# Substitutions in a nanobody designed against Anopheles odorant-binding protein 2

Target, odorant-binding protein 2: MEQFRSECLRETGTTDDQIEQFNSPQSVQASHELRCYMYCMFRLHNVTRPNGELDLIDVYHAIPKQFNSIAMKVLAKCNKSTEPISDACERAYSHHRCWKETEPEHYHLF

Starting nanobody (VHH): QVQLVESGGGLVQAGGSLRLSCAASGFTDDIFMAAWYRQAPGKEREWVAAILIFGDHTKYADSVKGRFTISRDNAKNTVYLQMNSLKPEDTAVYYCYVLSDDGYWGQGTQVTVSA

The predicted pose of the binder on its target:
């Protein structure tokens, strides 16, 4: 987690302040850099398909068992956010936005 | 009312084949993923295979890759597990799992593979 976070901050130019601001309960806005940070984190965790879409089967295996029920409910509700968006960063943001809107109490961007 | 009904289990000799079926009914939301799990006596339930209901994306546990095939018939709302080259280690109760608005489990079907 910490190694991938540091690498993705460096790769995208995202700052800790941008992540902290996005974790504010009212915020759903994200700069392009932060959207690319979200994609970088998906990519390094090996949960993306070659076309940049989120691989829900890989996400299922990556979720710690203690969070499984909450995560699966969010994935079920947000699965239609897989409609084609040409930009991988924008696709990653679409998932994060839906997850945050669905479970704001449990959502946290690392 | 959501119902998942597994069938196709039984006793088979090593090297044989079985086809499991999971018929789904009573869902008000679209099903987006289905999976098979298995549980041997005294062991934890383990994942075997999964399929996204829309598209052709499938994944398998390493222990069954090349031997098992998960598939679907959306018109019948049914998911299948074709099990070939069965081994005694495959002996377990096999459970269907379906993800829609929540996760749902079937009651299980016994597969026994004799040496």
């Amino acid at each position: 987690m910490e190694q991938f976070r540091s690498e993705c901050l460096r790769e995208t130019g995202t700052t800790d302040d941008q992540i902290e601001q996005f974790n504010s309960p009212q915020s759903v806005q994200a700069s392009h850099e932060l959207r690319c940070y979200m994609y970088c984190m998906f990519r390094l965790h090996n949960v993306t398909r070659p076309n940049g879409e989120l691989d829900l089967i890989d996400v299922y295996h990556a979720i710690p068992k203690q969070f499984n029920s909450i995560a699966m409910k969010v994935l079920a509700k947000c699965n239609k956010s897989t409609e084609p968006i040409s930009d991988a960063c924008e696709r990653a943001y679409s998932h994060h936005r839906c997850w945050k809107e669905t479970e704001p109490e449990h959502y946290h961007l690392f | 009312q959501v119902q998942l009904v597994e069938s196709g289990g039984g006793l088979v000799q090593a090297g044989g084949s079985l086809r499991l079926s999971c018929a789904a009914s009573g869902f008000t939301d679209d099903i987006f993923m289905a999976a098979w799990y298995r549980q041997a006596p005294g062991k934890e339930r383990e994942w075997v295979a999964a399929i996204l209901i829309f598209g052709d994306h499938t994944k398998y546990a390493d222990s069954v890759k090349g031997r098992f095939t998960i598939s679907r018939d959306n018109a019948k709302n049914t998911v299948y597990l074709q099990m070939n080259s069965l081994k005694p280690e495959d002996t377990a109760v096999y459970y269907c799992y379906v993800l829609s608005d929540d996760g749902y489990w079937g009651q299980g079907t016994q597969v026994t593979v004799s040496a």

Numbering is sequential along each chain and follows no antibody scheme. Every structure and binding outcome here comes from prediction, and none has been measured.

The site is mostly helical, with nonpolar side chains beside a charged patch formed by target R49, D55 and D58. Binder CDR2 covers target L56 and I57 and reaches this patch. CDR1 meets target L56, Y60, L75 and A76, CDR3 meets target M72, and framework residue W47 rests on target H61.

## 1. H57D

Binder H57 in CDR2 lies against target R49, D55 and I57 and hydrogen-bonds to D55. Aspartate leaves predicted binding about the same and is not kept. It forms a salt bridge with target R49, which may offset the lost histidine contacts.

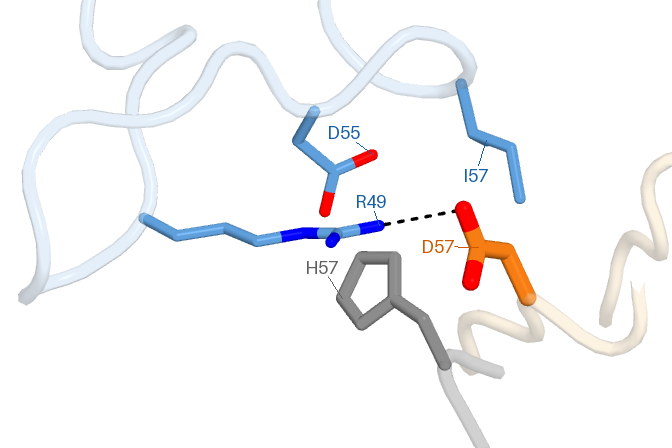
H57D beside target R49, D55 and I57, with the old side chain gray, the new one orange and target residues blue. These views use one predicted model apiece and draw its polar contacts as dashes; some don't hold up in repeat predictions, and the text doesn't count them.

## 2. K59R

Binder K59 in CDR2 contacts target I57 and forms a salt bridge with D58. The arginine variant comes out far behind in the prediction. It has no reliable pose despite keeping the charge, which suggests that lysine's size or geometry matters too.

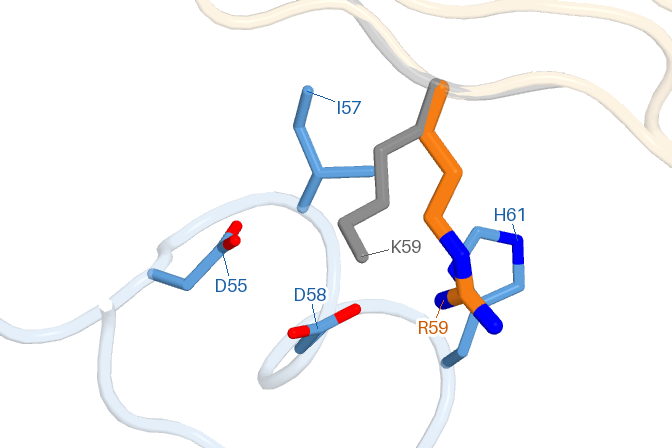
K59R overlaid on the earlier pose, near target D55, I57, D58 and H61.

## 3. I51H

Binder I51 in CDR2 only grazes target I57. With histidine, the modelled interface is about as good as before, and I51 stays. The new side chain makes no consistent target contact, so this position probably contributes little directly.

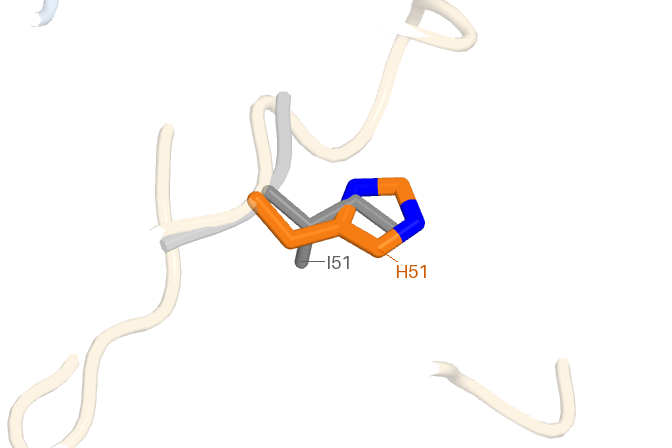
I51H, with no target residue close enough to be drawn.

## 4. I51Y+L99P+S100G+D101Y

Binder I51 grazes target I57, while in CDR3, L99 rests on target M72 and S100 and D101 have no regular partner. The combination is predicted to diminish binding and is dropped. The variant cannot be placed with confidence. Proline and glycine may reshape CDR3, but no single substitution can be blamed.

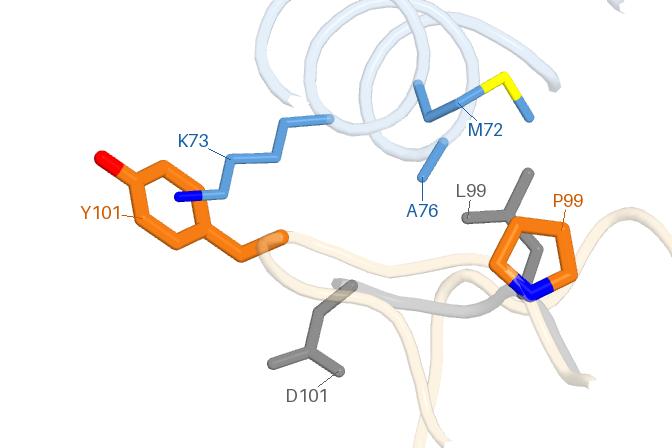
L99P and D101Y overlaid on the earlier pose, near target M72, K73 and A76.

## 5. I51V

Valine shortens binder I51, which sits at the edge of target I57. The prediction is essentially unchanged, and the starting design remains the best so far. Valine keeps the same faint contact, again suggesting a peripheral position.

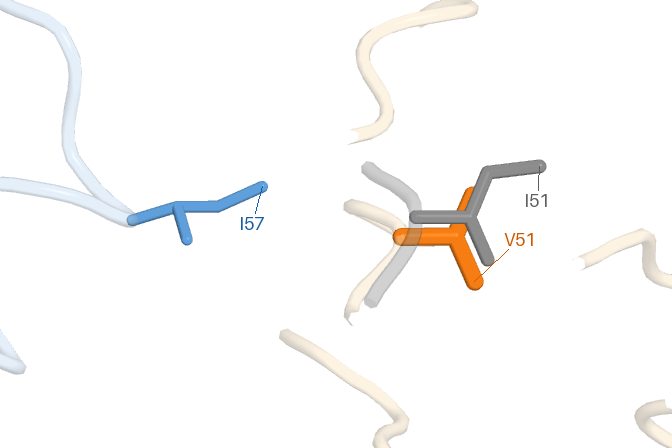
I51V beside target I57.

## 6. D102N

Binder D102 in CDR3 has no consistent target contact. Its neutral counterpart, asparagine, comes out level in the prediction and is not adopted. N102 just brushes target M72, so the negative charge appears to matter little here.

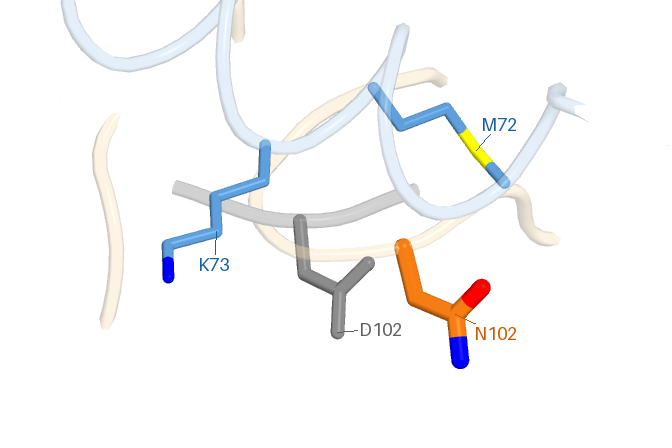
D102N near target M72 and K73.

## 7. K59Y

An aromatic ring replaces binder K59, the partner of target I57 and D58. The predicted loss is large, and lysine is retained. No dependable pose emerges. Tyrosine cannot form the salt bridge, and together with K59R this suggests a need for both charge and fit.

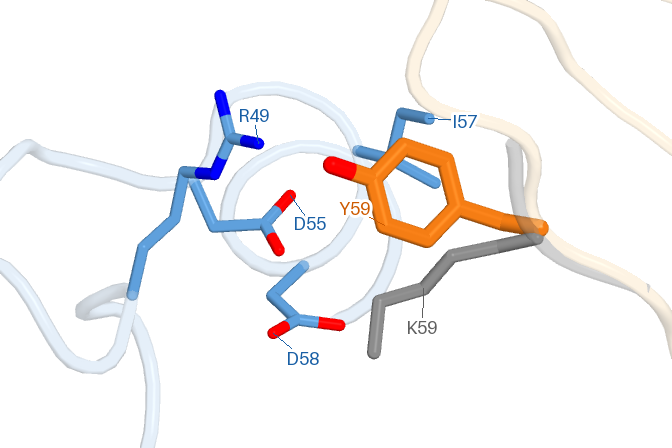
K59Y overlaid on the earlier pose, near target R49, D55, I57 and D58.

## 8. F32K+L52R+T58V+L99H

Binder F32 in CDR1 contacts target L56, L75 and A76. In CDR2, L52 covers target L56 and I57, and T58 grazes I57; binder L99 meets target M72. The modelled interface deteriorates sharply, and the set is discarded. The pose is uncertain, but placing positive charges against nonpolar surface is a plausible cause.

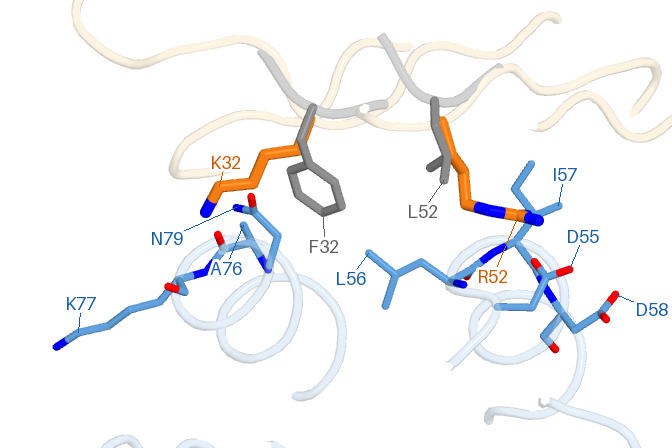
L52R and F32K overlaid on the earlier pose, near target L56, I57, A76 and N79.

## 9. F32D

A short acidic side chain replaces binder F32, which lies on target L56, L75 and A76. Predicted binding holds roughly steady, and the substitution is not kept. D32 only skims target A76, N79 and K80. Binder H57 loses target I57, while binder Y97 gains contact with target M72, perhaps in compensation.

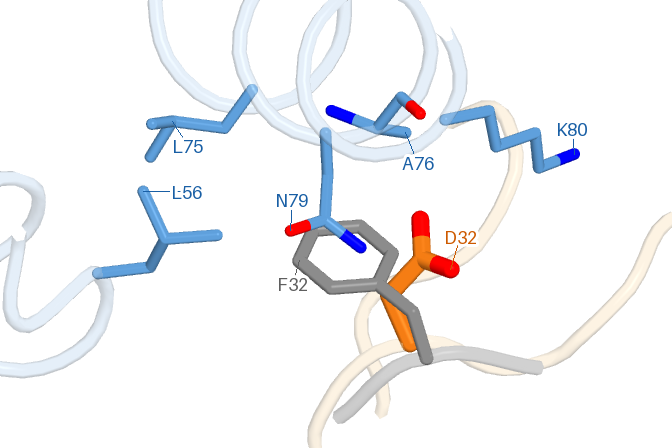
F32D near target L56, L75, A76, N79 and K80.

## 10. F32Y

Tyrosine adds a hydroxyl to the same binder ring beside target L56, L75 and A76. This variant comes out ahead in the prediction and becomes the best design so far. Y32 lies on target M72, K73 and A76, while binder F54 gains contact with target L56 and A76. The benefit probably comes from the two rings covering the helical surface together.

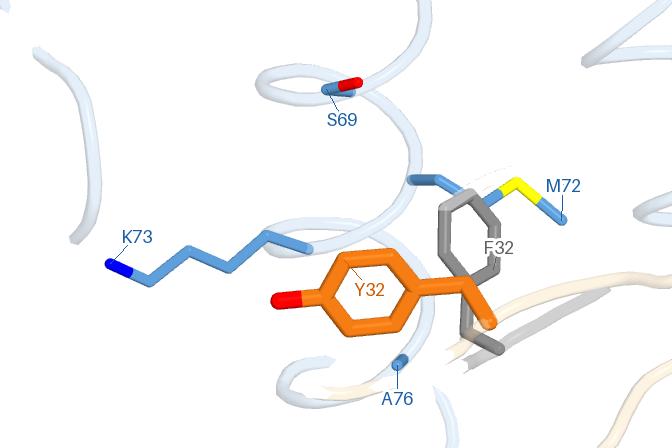
F32Y near target S69, M72, K73 and A76, with the old binder overlaid on the new pose.

## 11. Y32N+L52P+K59N+D101W

In the F32Y design, binder Y32 contacts target M72, K73 and A76, and binder L52 covers target L56 and I57. Binder K59 forms salt bridges with target D55 and D58, and binder D101 has a backbone hydrogen bond to target S69. Replacing all four is predicted to diminish binding greatly, so none is kept. No reliable pose remains, plausibly because nonpolar packing and charge pairing are removed together.

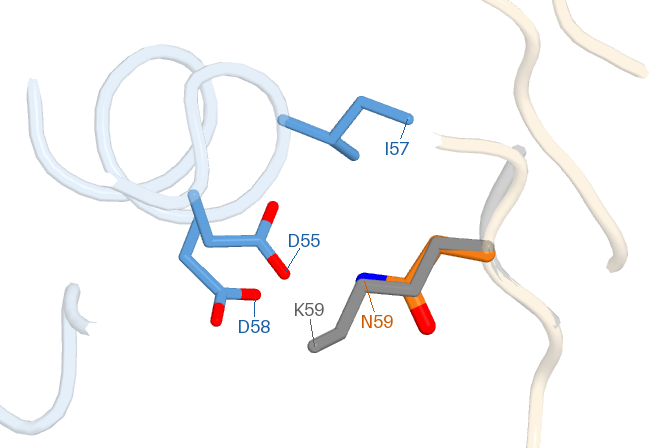
K59N overlaid on the earlier pose, near target D55, I57 and D58.

## 12. H57Y+Y97W+L99A+D101G

Binder H57, Y97 and D101 make hydrogen bonds with target D55, Y60 and S69, respectively, and binder L99 lies against target Y60, N68 and M72. The variant falls far behind the F32Y design in the prediction. Its placement is unresolved. Larger rings may crowd the interface while alanine and glycine loosen CDR3, but these effects cannot be separated.

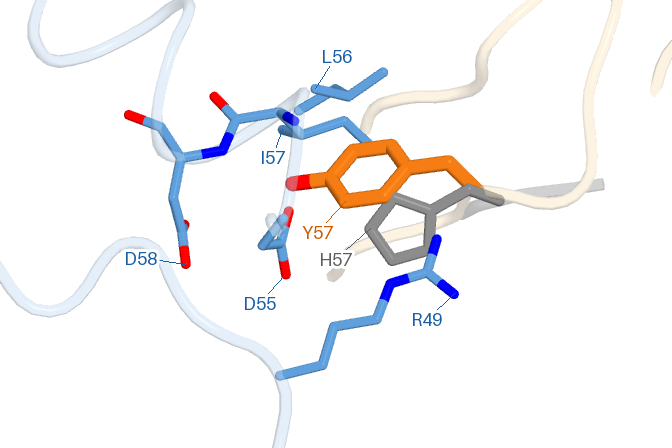
H57Y overlaid on the earlier pose, near target R49, D55 and I57.

## 13. G55N+H57D+L99V+G103T

Binder G55 in CDR2 and G103 in CDR3 lack regular target partners. Binder H57 meets target R49, D55 and I57, and binder L99 meets target Y60, N68 and M72. The modelled interface improves, and all four substitutions are carried forward with F32Y.

Binder N55 hydrogen-bonds to target N79, and D57 forms a salt bridge with target R49. V99 sits against target Y60, S69 and M72, while T103 brushes Y60 and N68. Binder M33 and L52 also gain target M72, and F54 gains target N79. Added polar pairing and broader packing may both help, although H57D alone made little difference in the starting design.

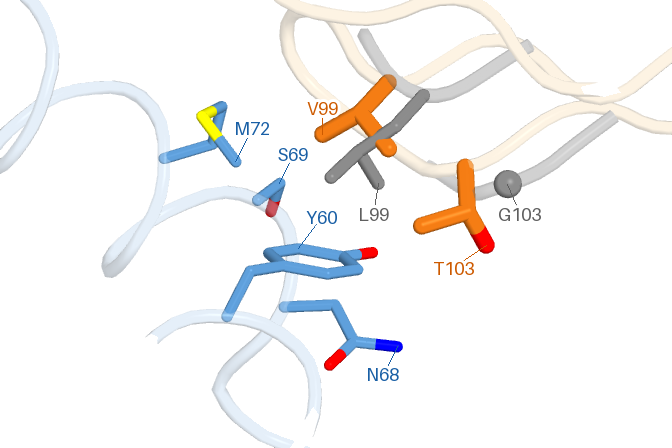
L99V and G103T near target Y60, N68, S69 and M72.

## 14. D30P+I53L+Y97M+D102R

Binder D30 in CDR1 and I53 in CDR2 make no consistent target contact. In CDR3, Y97 hydrogen-bonds to target Y60 and N68, and D102 grazes target S69. The set is predicted to boost binding and joins the best design so far.

P30 and L53 still lack partners, and M97 only skims target Y60. R102 makes a backbone hydrogen bond to target S69. Binder F54 gains target L75, while L52 loses target M72. These mixed contact changes do not clearly explain the gain, and altered loop shape may contribute.

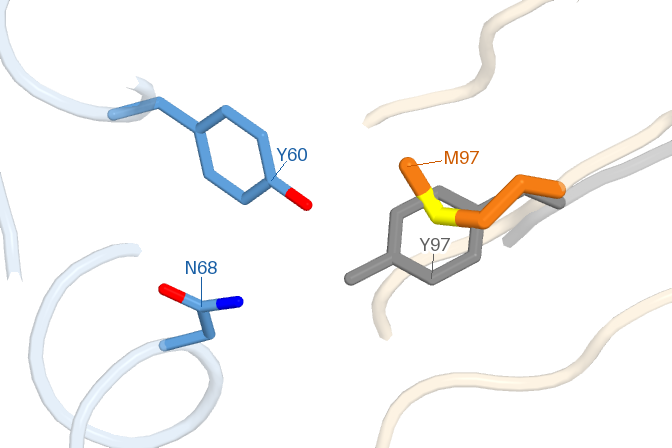
Y97M near target Y60 and N68.

## 15. D57L+T58I+M97L+D101A

Binder D57 pairs with target R49, T58 and M97 lightly touch target I57 and Y60, respectively, and D101 bonds to target S69. The result is a predicted loss, so the previous design stands. Binder L57 trades the salt bridge for contact with target I57, the other three positions keep their contacts, and binder N55 gains a hydrogen bond to target N79. The missing salt bridge is a likely contributor, though it is not tested alone.

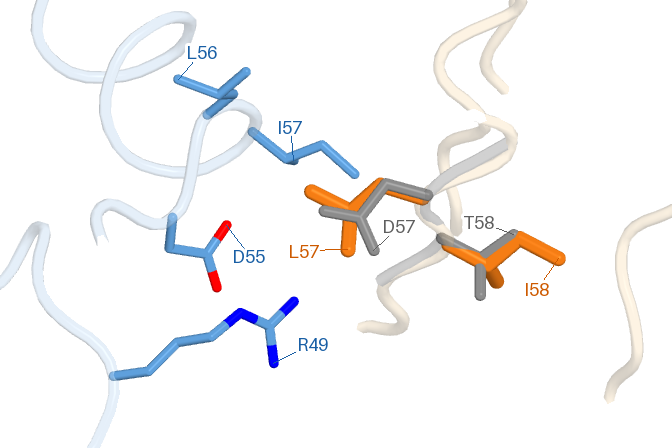
D57L and T58I near target R49, D55, L56 and I57.

## 16. Y32F+D57G+D101G+T103R

Binder Y32 rests on target M72, K73 and A76, and D57 pairs with target R49. Binder D101 bonds to target S69, and T103 brushes target N68 and S69. Predicted binding drops steeply, and the variant is set aside. It has no trustworthy pose. Reversing F32Y, removing the acid at position 57 and adding flexible glycines could each play a part.

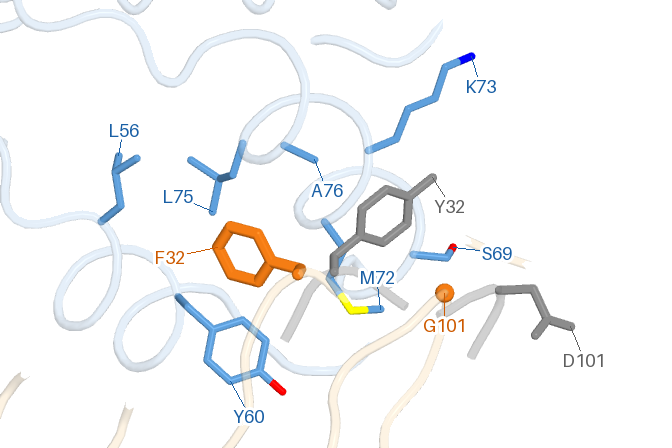
Y32F and D101G near target S69, M72, K73 and A76.

## 17. N55R+D57Q+K59N+V99P

Binder N55 grazes target L56 and N79, and V99 covers target Y60 and M72. Salt bridges link binder D57 to target R49 and binder K59 to target D55 and D58. The modelled interface deteriorates greatly, and nothing is carried forward.

Binder R55 hydrogen-bonds to the backbone of target L54, Q57 to target D55, and N59 to target D55 and D58. P99 keeps target Y60 but loses M72, which binder L52 picks up, and the bond from binder D101 to target S69 disappears. Neutral hydrogen bonds may be poor replacements for the salt bridges, and proline may also disturb CDR3.

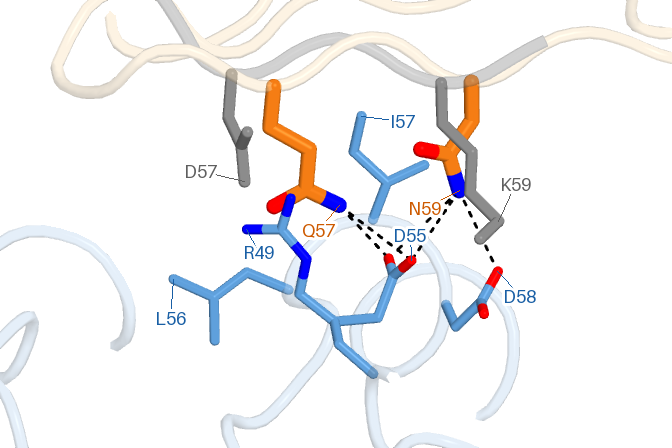
K59N and D57Q near target R49, D55, I57 and D58.

## Final design and target preferences

The best design overall is variant 14: QVQLVESGGGLVQAGGSLRLSCAASGFTDPIYMAAWYRQAPGKEREWVAAILLFNDDTKYADSVKGRFTISRDNAKNTVYLQMNSLKPEDTAVYYCMVVSDRTYWGQGTQVTVSA

It carries D30P+F32Y+I53L+G55N+H57D+Y97M+L99V+D102R+G103T. It comes out far ahead of the starting design in the prediction, and its interface is modelled with moderate confidence.

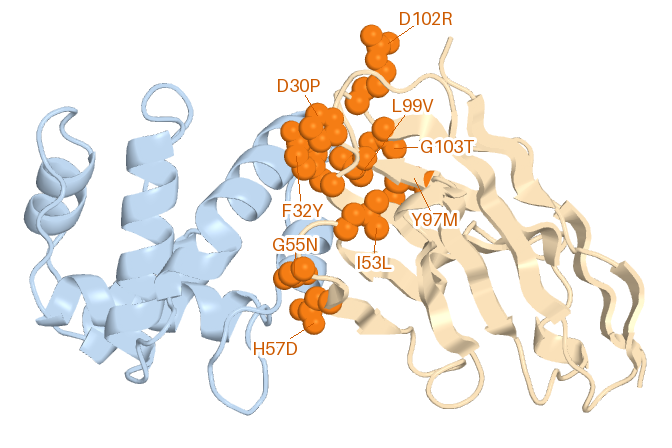
The final complex, with the target pale blue, the binder pale orange and side chains that differ from the start shown as orange spheres.

The predictions favor broad nonpolar coverage of the target's helices. Binder Y32 and F54 supply aromatic rings across target L56 and the helix from M72 to N79, and F32Y is the only substitution to give a predicted gain by itself. Binder A50 and L52 cover target I57, M33 and V99 cover target Y60 and M72, and W47 meets target H61.

At the charged patch, the predictions favor lysine at binder position 59, facing target D55 and D58. With less direct support, they also favor aspartate at binder position 57, facing target R49. Binder positions 101 and 102 reach target S69 through backbone hydrogen bonds, so loop shape may count for more there than side-chain identity.

The clearest change to avoid is replacing binder K59, even with arginine. Proline or arginine at binder position 52, proline at 99 and glycine at 101 appear only in combinations with predicted losses, so they warrant caution although their individual effects are unknown.